# Shaping a nanobody against an IS200-like transposase domain

A tryptophan, the bulkiest residue at the site examined here, sits on a β-strand of the transposase IS200-like domain-containing protein from Mycobacterium branderi. A nanobody against this target was altered one substitution at a time. All structures were computed, and the effect of each change was judged from a prediction of the interface rather than measured.

Target sequence: MWSLGLHLVWSLKYRRAILGGRVAARCGELLVGIADEHGWQIVAKDVMPDHVDLLVRVGPADAPASVVRAFKGHTARVLRHEFP

Starting nanobody: DVQLVESGGGLVQAGGSLRVSCAASGRTDDIILMGWFRQAPGKEREFVAAILLRDDTTYYADSVKGRFTISRDSAKNTVYLQMNSLKPEDTAVYYCAASEANIYDPPLLPVLEYYWGQGTQVTVSS

The predicted pose of the binder on its target:
Amino acid sequence: MWSLGLHLVWSLKYRRAILGGRVAARCGELLVGIADEHGWQIVAKDVMPDHVDLLVRVGPADAPASVVRAFKGHTARVLRHEFP
Amino acid sequence: DVQLVESGGGLVQAGGSLRVSCAASGRTDDIILMGWFRQAPGKEREFVAAILLRDDTTYYADSVKGRFTISRDSAKNTVYLQMNSLKPEDTAVYYCAASEANIYDPPLLPVLEYYWGQGTQVTVSS
Repeated sequence: MWSLGLHLVWSLKYRRAILGGRVAARCGELLVGIADEHGWQIVAKDVMPDHVDLLVRVGPADAPASVVRAFKGHTARVLRHEFP
Repeated sequence: DVQLVESGGGLVQAGGSLRVSCAASGRTDDIILMGWFRQAPGKEREFVAAILLRDDTTYYADSVKGRFTISRDSAKNTVYLQMNSLKPEDTAVYYCAASEANIYDPPLLPVLEYYWGQGTQVTVSS
């Protein structure tokens, strides 16, 4: 089976510095869920209080822009709701 | 939200040099990558150079490597593109771009979502 490896990084933001670790932990859970939902394989993730570094394998029909939007967009929406 | 303002474009003779700059303002906290694209008449917008704000890692299109240098000042809200040994084919509108994400594979950088400046014209005469 053929796959494409994408190495993505984006920033995490939160309103209070003391929430950074909780935000990072929850983000890690969300990333796994998104990958499972789309059938993508997380090869490595490093979720820090200030950024996400993600290496993921996706299918040949998965557009890189859509993959970035799926991970970054969904995590941002959920985290904004849970950590207002 | 994020405003990008380019300056420094103009007319220059082939073989000459020009420096363009881009100042970012507004909600810049989430920006991690800044750079430049260009668009010549009748062509698609193409990647030129980018710099990762965390560690100053730089990326260049093959067509400009060795001639152009991207940099930023210590304030970290302004980026520069030093363009040396300019050729007529470098003639284009140069757009500042900023992204909240990075993809480490340079050919995939154009697929990111960017905030865009209004562009500055660079014209290289024979």

Each variant was built from, and compared with, the working design, meaning the best sequence up to that point. Numbering runs sequentially along each chain and follows no antibody scheme.

## 1. E113Y

The CDR3 substitution E113Y was expected to hurt, so the glutamate stayed. Neither the starting nanobody nor this variant could be placed reliably on the target, which left no contacts to explain the difference.

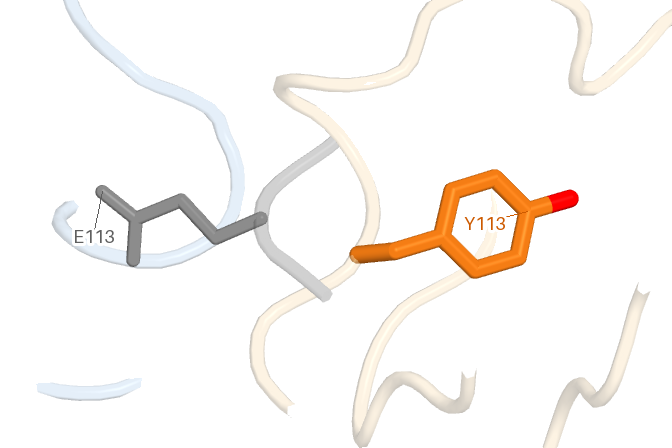
E113Y, with the old binder laid onto the new pose, the old side chain gray and the new one orange; target residues, blue in the close-ups, are too distant to appear here. Only one of the repeated predictions is pictured each time, with dashes for its possible hydrogen bonds; a bond that most other predictions lack is treated as absent in the text.

## 2. V111N

V111N, also in CDR3, was expected to help and entered the working design. The nanobody now took up a credible pose, with N111 resting against P64 in a target helix. Asparagine is more polar than valine and may have suited a partly exposed position, though without a reliable earlier pose the cause remained uncertain.

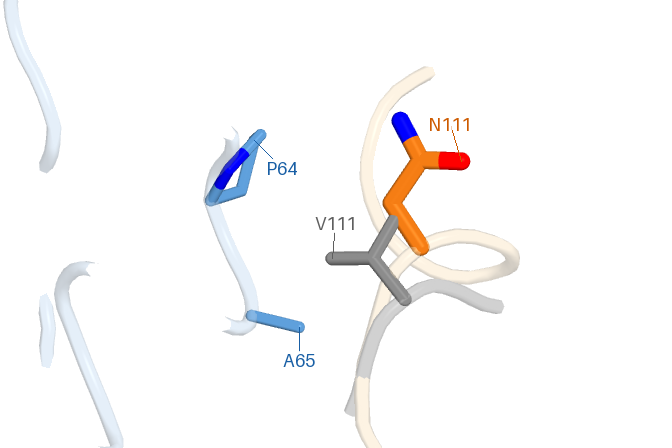
V111N beside target residues P64 and A65.

## 3. N102A

Shortening a CDR3 side chain with N102A was expected to help, and the alanine was kept. Both residues made a backbone-to-backbone hydrogen bond with target V9, so the contacts did not explain the gain. Such a bond needs no polar side chain, and a small residue may simply have fitted more easily beside the target strand.

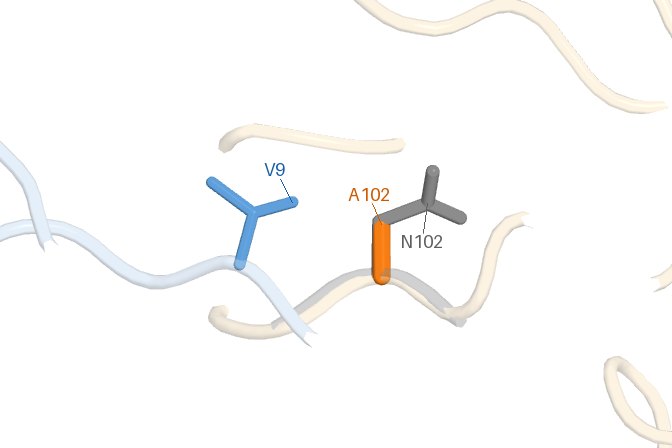
N102A next to target V9.

## 4. Y104R

Y104R in CDR3 was expected to help and was carried forward. Like tyrosine, arginine hydrogen-bonded through its backbone to that of target H7 and lay against H7 and V9. It also formed a salt bridge with target D53. Its long aliphatic stem probably stood in for the ring, while its positive tip added an attraction that tyrosine could not offer.

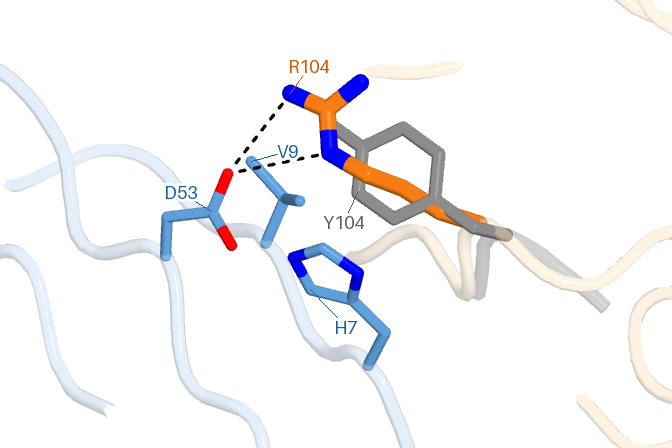
Y104R among target residues H7, V9 and D53.

## 5. P106V

The variant carrying P106V was expected to hurt binding and was set aside. Neither residue at this CDR3 position touched the target consistently, but contacts shifted elsewhere. Binder D30 gained a backbone hydrogen bond to target S11 and binder L109 met target P64, while the salt bridge from binder E113 to target R69 was lost. Proline restricts the backbone, so it may have held the loop in a useful shape.

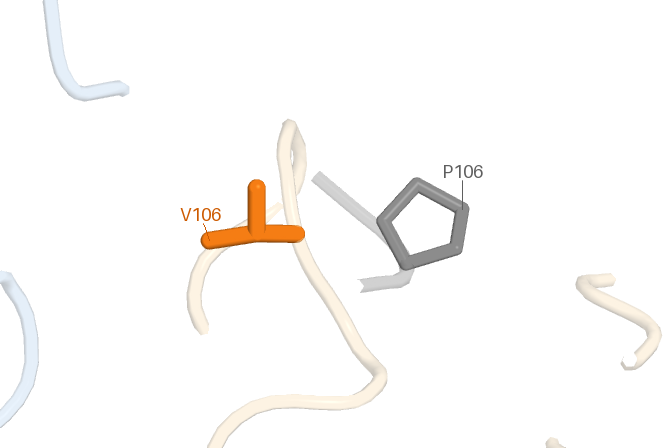
P106V, with the old binder superimposed on the new pose and no target residue near enough to draw.

## 6. E100Y

Placing a ring in CDR3 with E100Y was expected to hurt. The glutamate had formed a salt bridge with target K72, whereas tyrosine only grazed W10, S11 and K72. Binder R27 also came close to target K13, bringing like charges together. The lost attraction, perhaps with this added repulsion, plausibly accounted for the result, and E100 stayed.

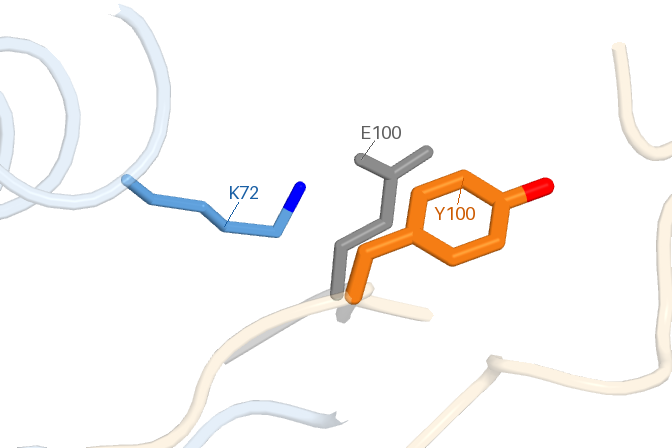
E100Y near target K72.

## 7. A101W

A101W, at the neighbouring position, was expected to hurt and was dropped. Alanine sat against target V68, and tryptophan reached both V68 and A65. The broader contact brought no benefit, possibly because the large indole was hard to accommodate between the target's strand and helix.

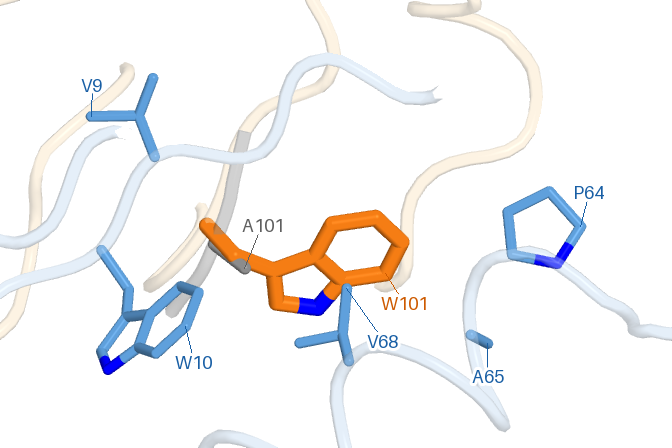
A101W with target residues V9, W10, P64, A65 and V68.

## 8. R104M

Removing a CDR3 charge through R104M was expected to hurt, and arginine was retained. Methionine preserved the backbone bond to target H7 and the packing against H7 and V9, but lost the salt bridge to D53. Binder R54 paired with D53 instead, and binder R27 approached target K13. With both tyrosine and methionine faring worse than arginine, the charge at position 104 appeared to matter beyond the packing.

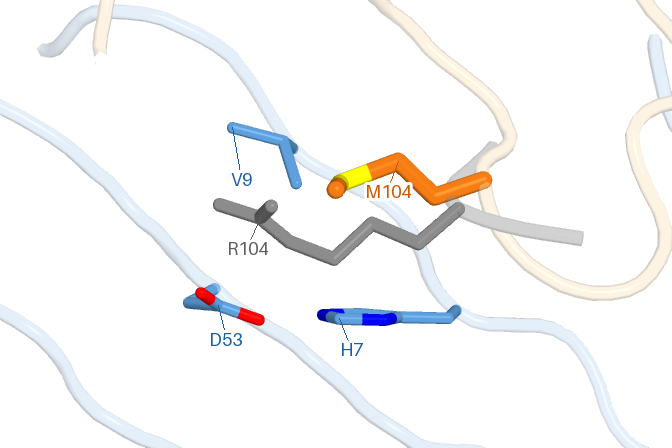
R104M alongside target H7, V9 and D53.

## 9. E100W

E100W was expected to hurt greatly and was discarded. Tryptophan leaned on target K72 but could not replace the salt bridge, and binder R27 again lay near target K13. Both aromatic replacements pointed to the same inference: this lysine was better met by a negative charge than by a ring.

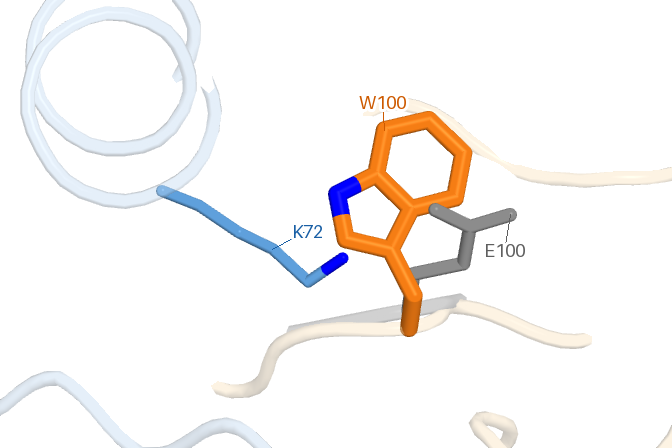
E100W beside target K72.

## 10. L108G

Stripping a CDR3 side chain with L108G was expected to hurt, so leucine remained. It had only brushed target L4, G5 and L6, and glycine made no lasting contact. Binder R27 also drew near target K13. Those light contacts may have been useful, or glycine may have made the loop too flexible.

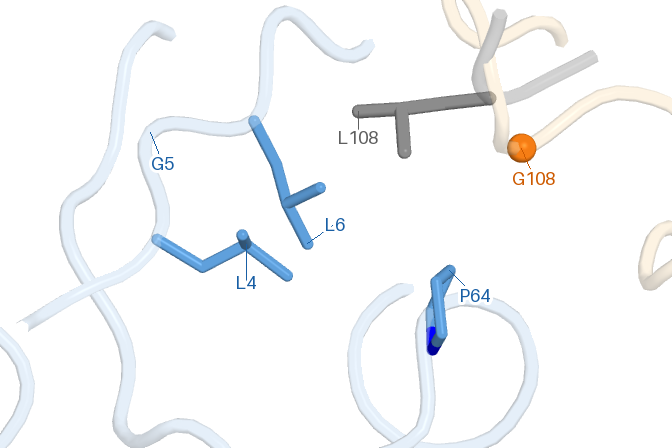
L108G with target residues L4, G5, L6 and P64.

## 11. I32H

In CDR1, I32H was expected to hurt and was not adopted. Isoleucine lay against target V9 and W10. Histidine kept the W10 contact and added a hydrogen bond to S11 but lost V9, while binder R27 moved close to target K13. The new polar bond seemed a poor exchange for covering a hydrophobic patch.

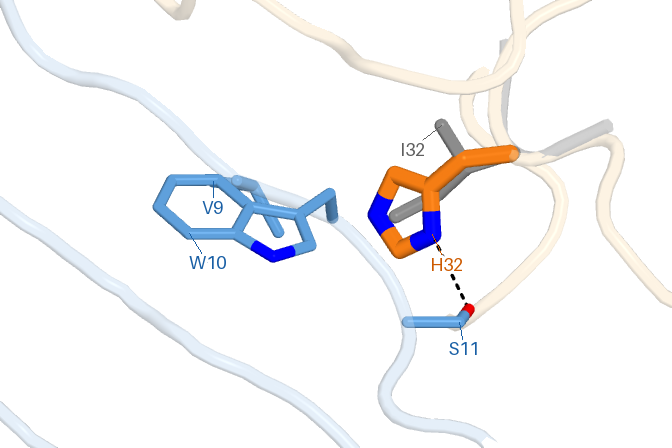
I32H next to target V9, W10 and S11.

## 12. D29N

The CDR1 substitution D29N was expected neither to help nor to hurt, and the working design stood. Aspartate had made only glancing contact with target S11 and K13, and asparagine had no stable partner. Elsewhere, binder E113 gained packing against target R69. The negative charge at position 29 appeared to contribute little.

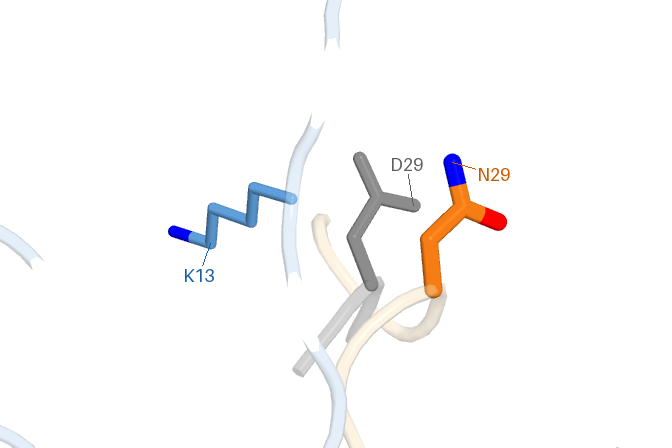
D29N near target K13.

## 13. D29Y

D29Y was expected to make little difference, so aspartate stayed. Tyrosine settled against target K13, which aspartate had scarcely reached. An acid, an amide and an aromatic ring all fared alike, suggesting a tolerant position at the rim of the interface.

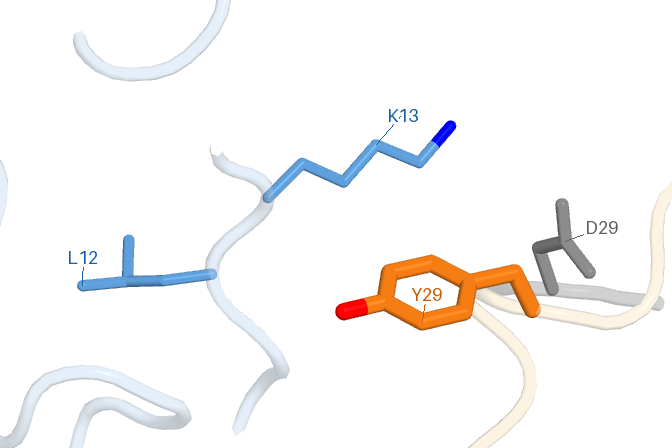
D29Y beside target L12 and K13.

## 14. I103L

Exchanging isomers in CDR3 with I103L was expected to hurt, and isoleucine was kept. Both side chains rested on target L8, so the contacts offered no explanation. Isoleucine branches closer to the backbone and favors extended conformations, which may have mattered between two residues bonded to the target strand.

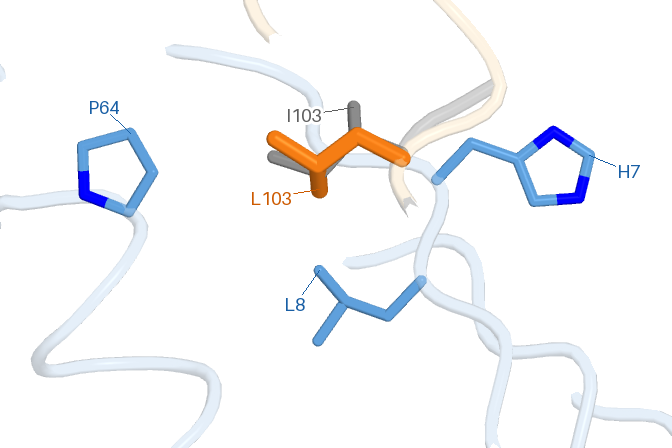
I103L with target residues H7, L8 and P64.

## 15. R54I

R54I in CDR2 was expected to help and joined the working design. Arginine and isoleucine both lay against target H51, so no new partner accounted for the gain. A compact hydrophobic side chain may have made that contact at less cost than a long, flexible, charged one.

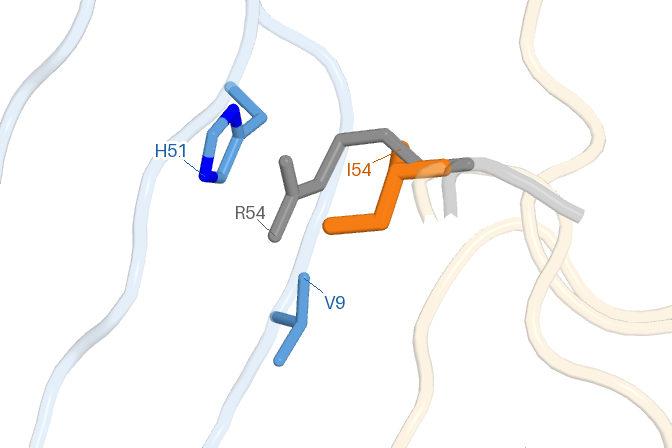
R54I near target V9 and H51.

## 16. D105S

With D105S in CDR3, binding was expected to stay about the same, and the substitution was not taken up. Neither aspartate nor serine engaged the target in a sustained way. Although it adjoined binder R104, this position seemed indifferent to the loss of its charge.

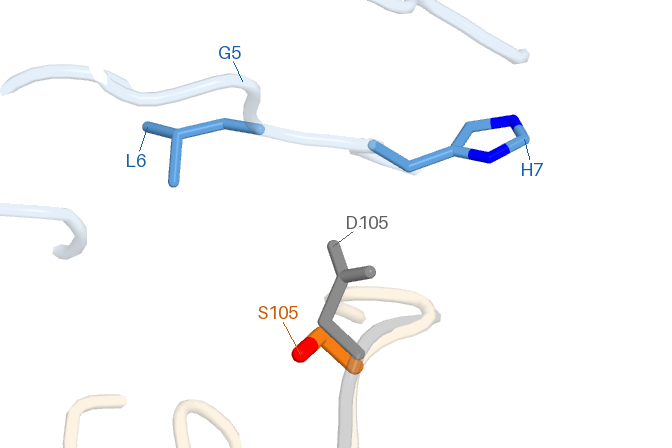
D105S with target residues G5, L6 and H7.

## 17. I32H

Made again, now in the design containing I54, I32H was expected to hurt severely. Isoleucine had covered target V9 and W10, whereas the histidine variant could not be positioned with confidence. This reinforced the case for keeping I32, though the contacts did not reveal why the penalty was larger in this background.

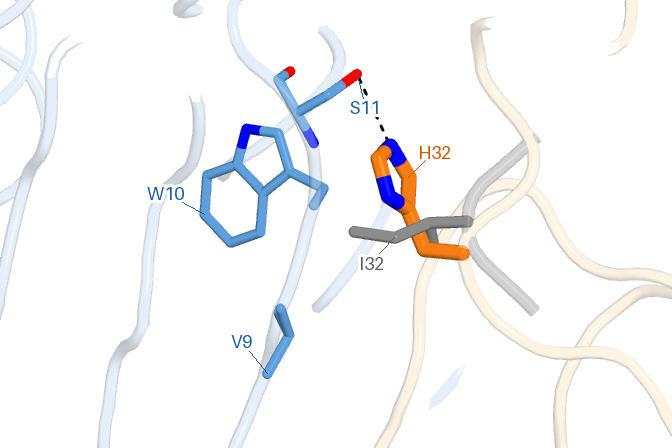
I32H shown with target V9, W10 and S11.

## 18. A101G

Deleting a methyl group through A101G was expected to hurt, so alanine stayed. Its packing against target V68 gave way to faint contact with V9 and V68, although binder I103 gained contact with target P64. Since tryptophan had also fared worse, the position seemed to need a small side chain, with glycine offering too little surface or too much freedom.

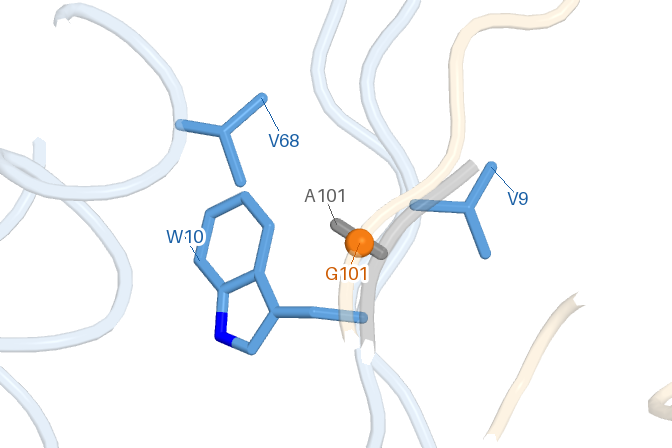
A101G among target residues V9, W10 and V68.

## 19. A102Y

A102Y was expected to hurt by a wide margin and was rejected. Tyrosine kept the backbone bond to target V9 and added packing against it, while binder I103 gained contact with target P64 and V68. However, binder A101 parted from target V68, binder R104 from V9, and binder N111 from P64. The ring probably displaced the surrounding loop, consistent with alanine's earlier advantage over the larger asparagine.

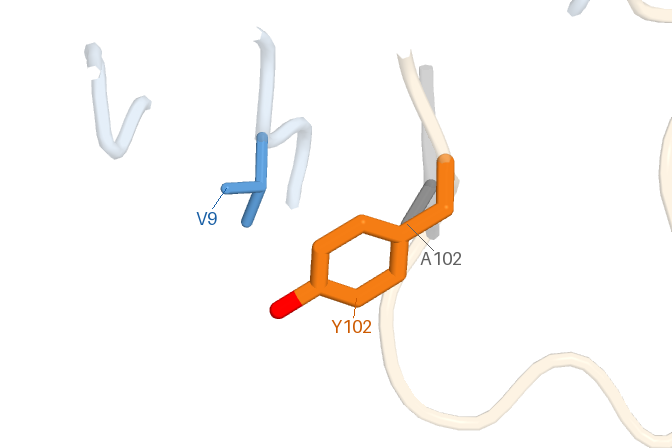
A102Y beside target V9.

## What the predictions favor

The best design combined V111N, N102A, Y104R and R54I. It was predicted to be far better than the starting nanobody, with moderate confidence in its modelled interface.

Final nanobody: DVQLVESGGGLVQAGGSLRVSCAASGRTDDIILMGWFRQAPGKEREFVAAILLIDDTTYYADSVKGRFTISRDSAKNTVYLQMNSLKPEDTAVYYCAASEAAIRDPPLLPNLEYYWGQGTQVTVSS

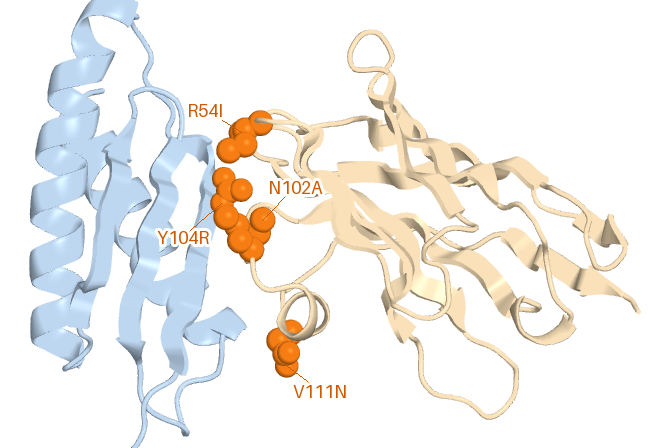
The whole final complex, with the target pale blue, the binder pale orange and the side chains that differ from the start as orange spheres.

The predictions favored a CDR3 that ran along the target strand, with backbone hydrogen bonds from binder positions 102 and 104 to target V9 and H7. Alanine was the best residue tried at 102 and at 101, where it met target V68, and isoleucine was preferred at 103, against target L8. Complementary charges flanked this segment: binder E100 with target K72, binder R104 with target D53, and binder E113 with target R69. Binder N111 and E113 also rested on the target helix at P64 and A65, respectively. Outside CDR3, the favored side chains were compact and hydrophobic, with I32 against target V9 and W10 and I54 against target H51.

Binder positions 29 and 105 tolerated the changes tried. The predictions argued against giving up the charges at 100 and 104, placing bulky rings at 101 or 102, putting histidine at 32, replacing P106 with valine, or introducing glycine at 101 or 108.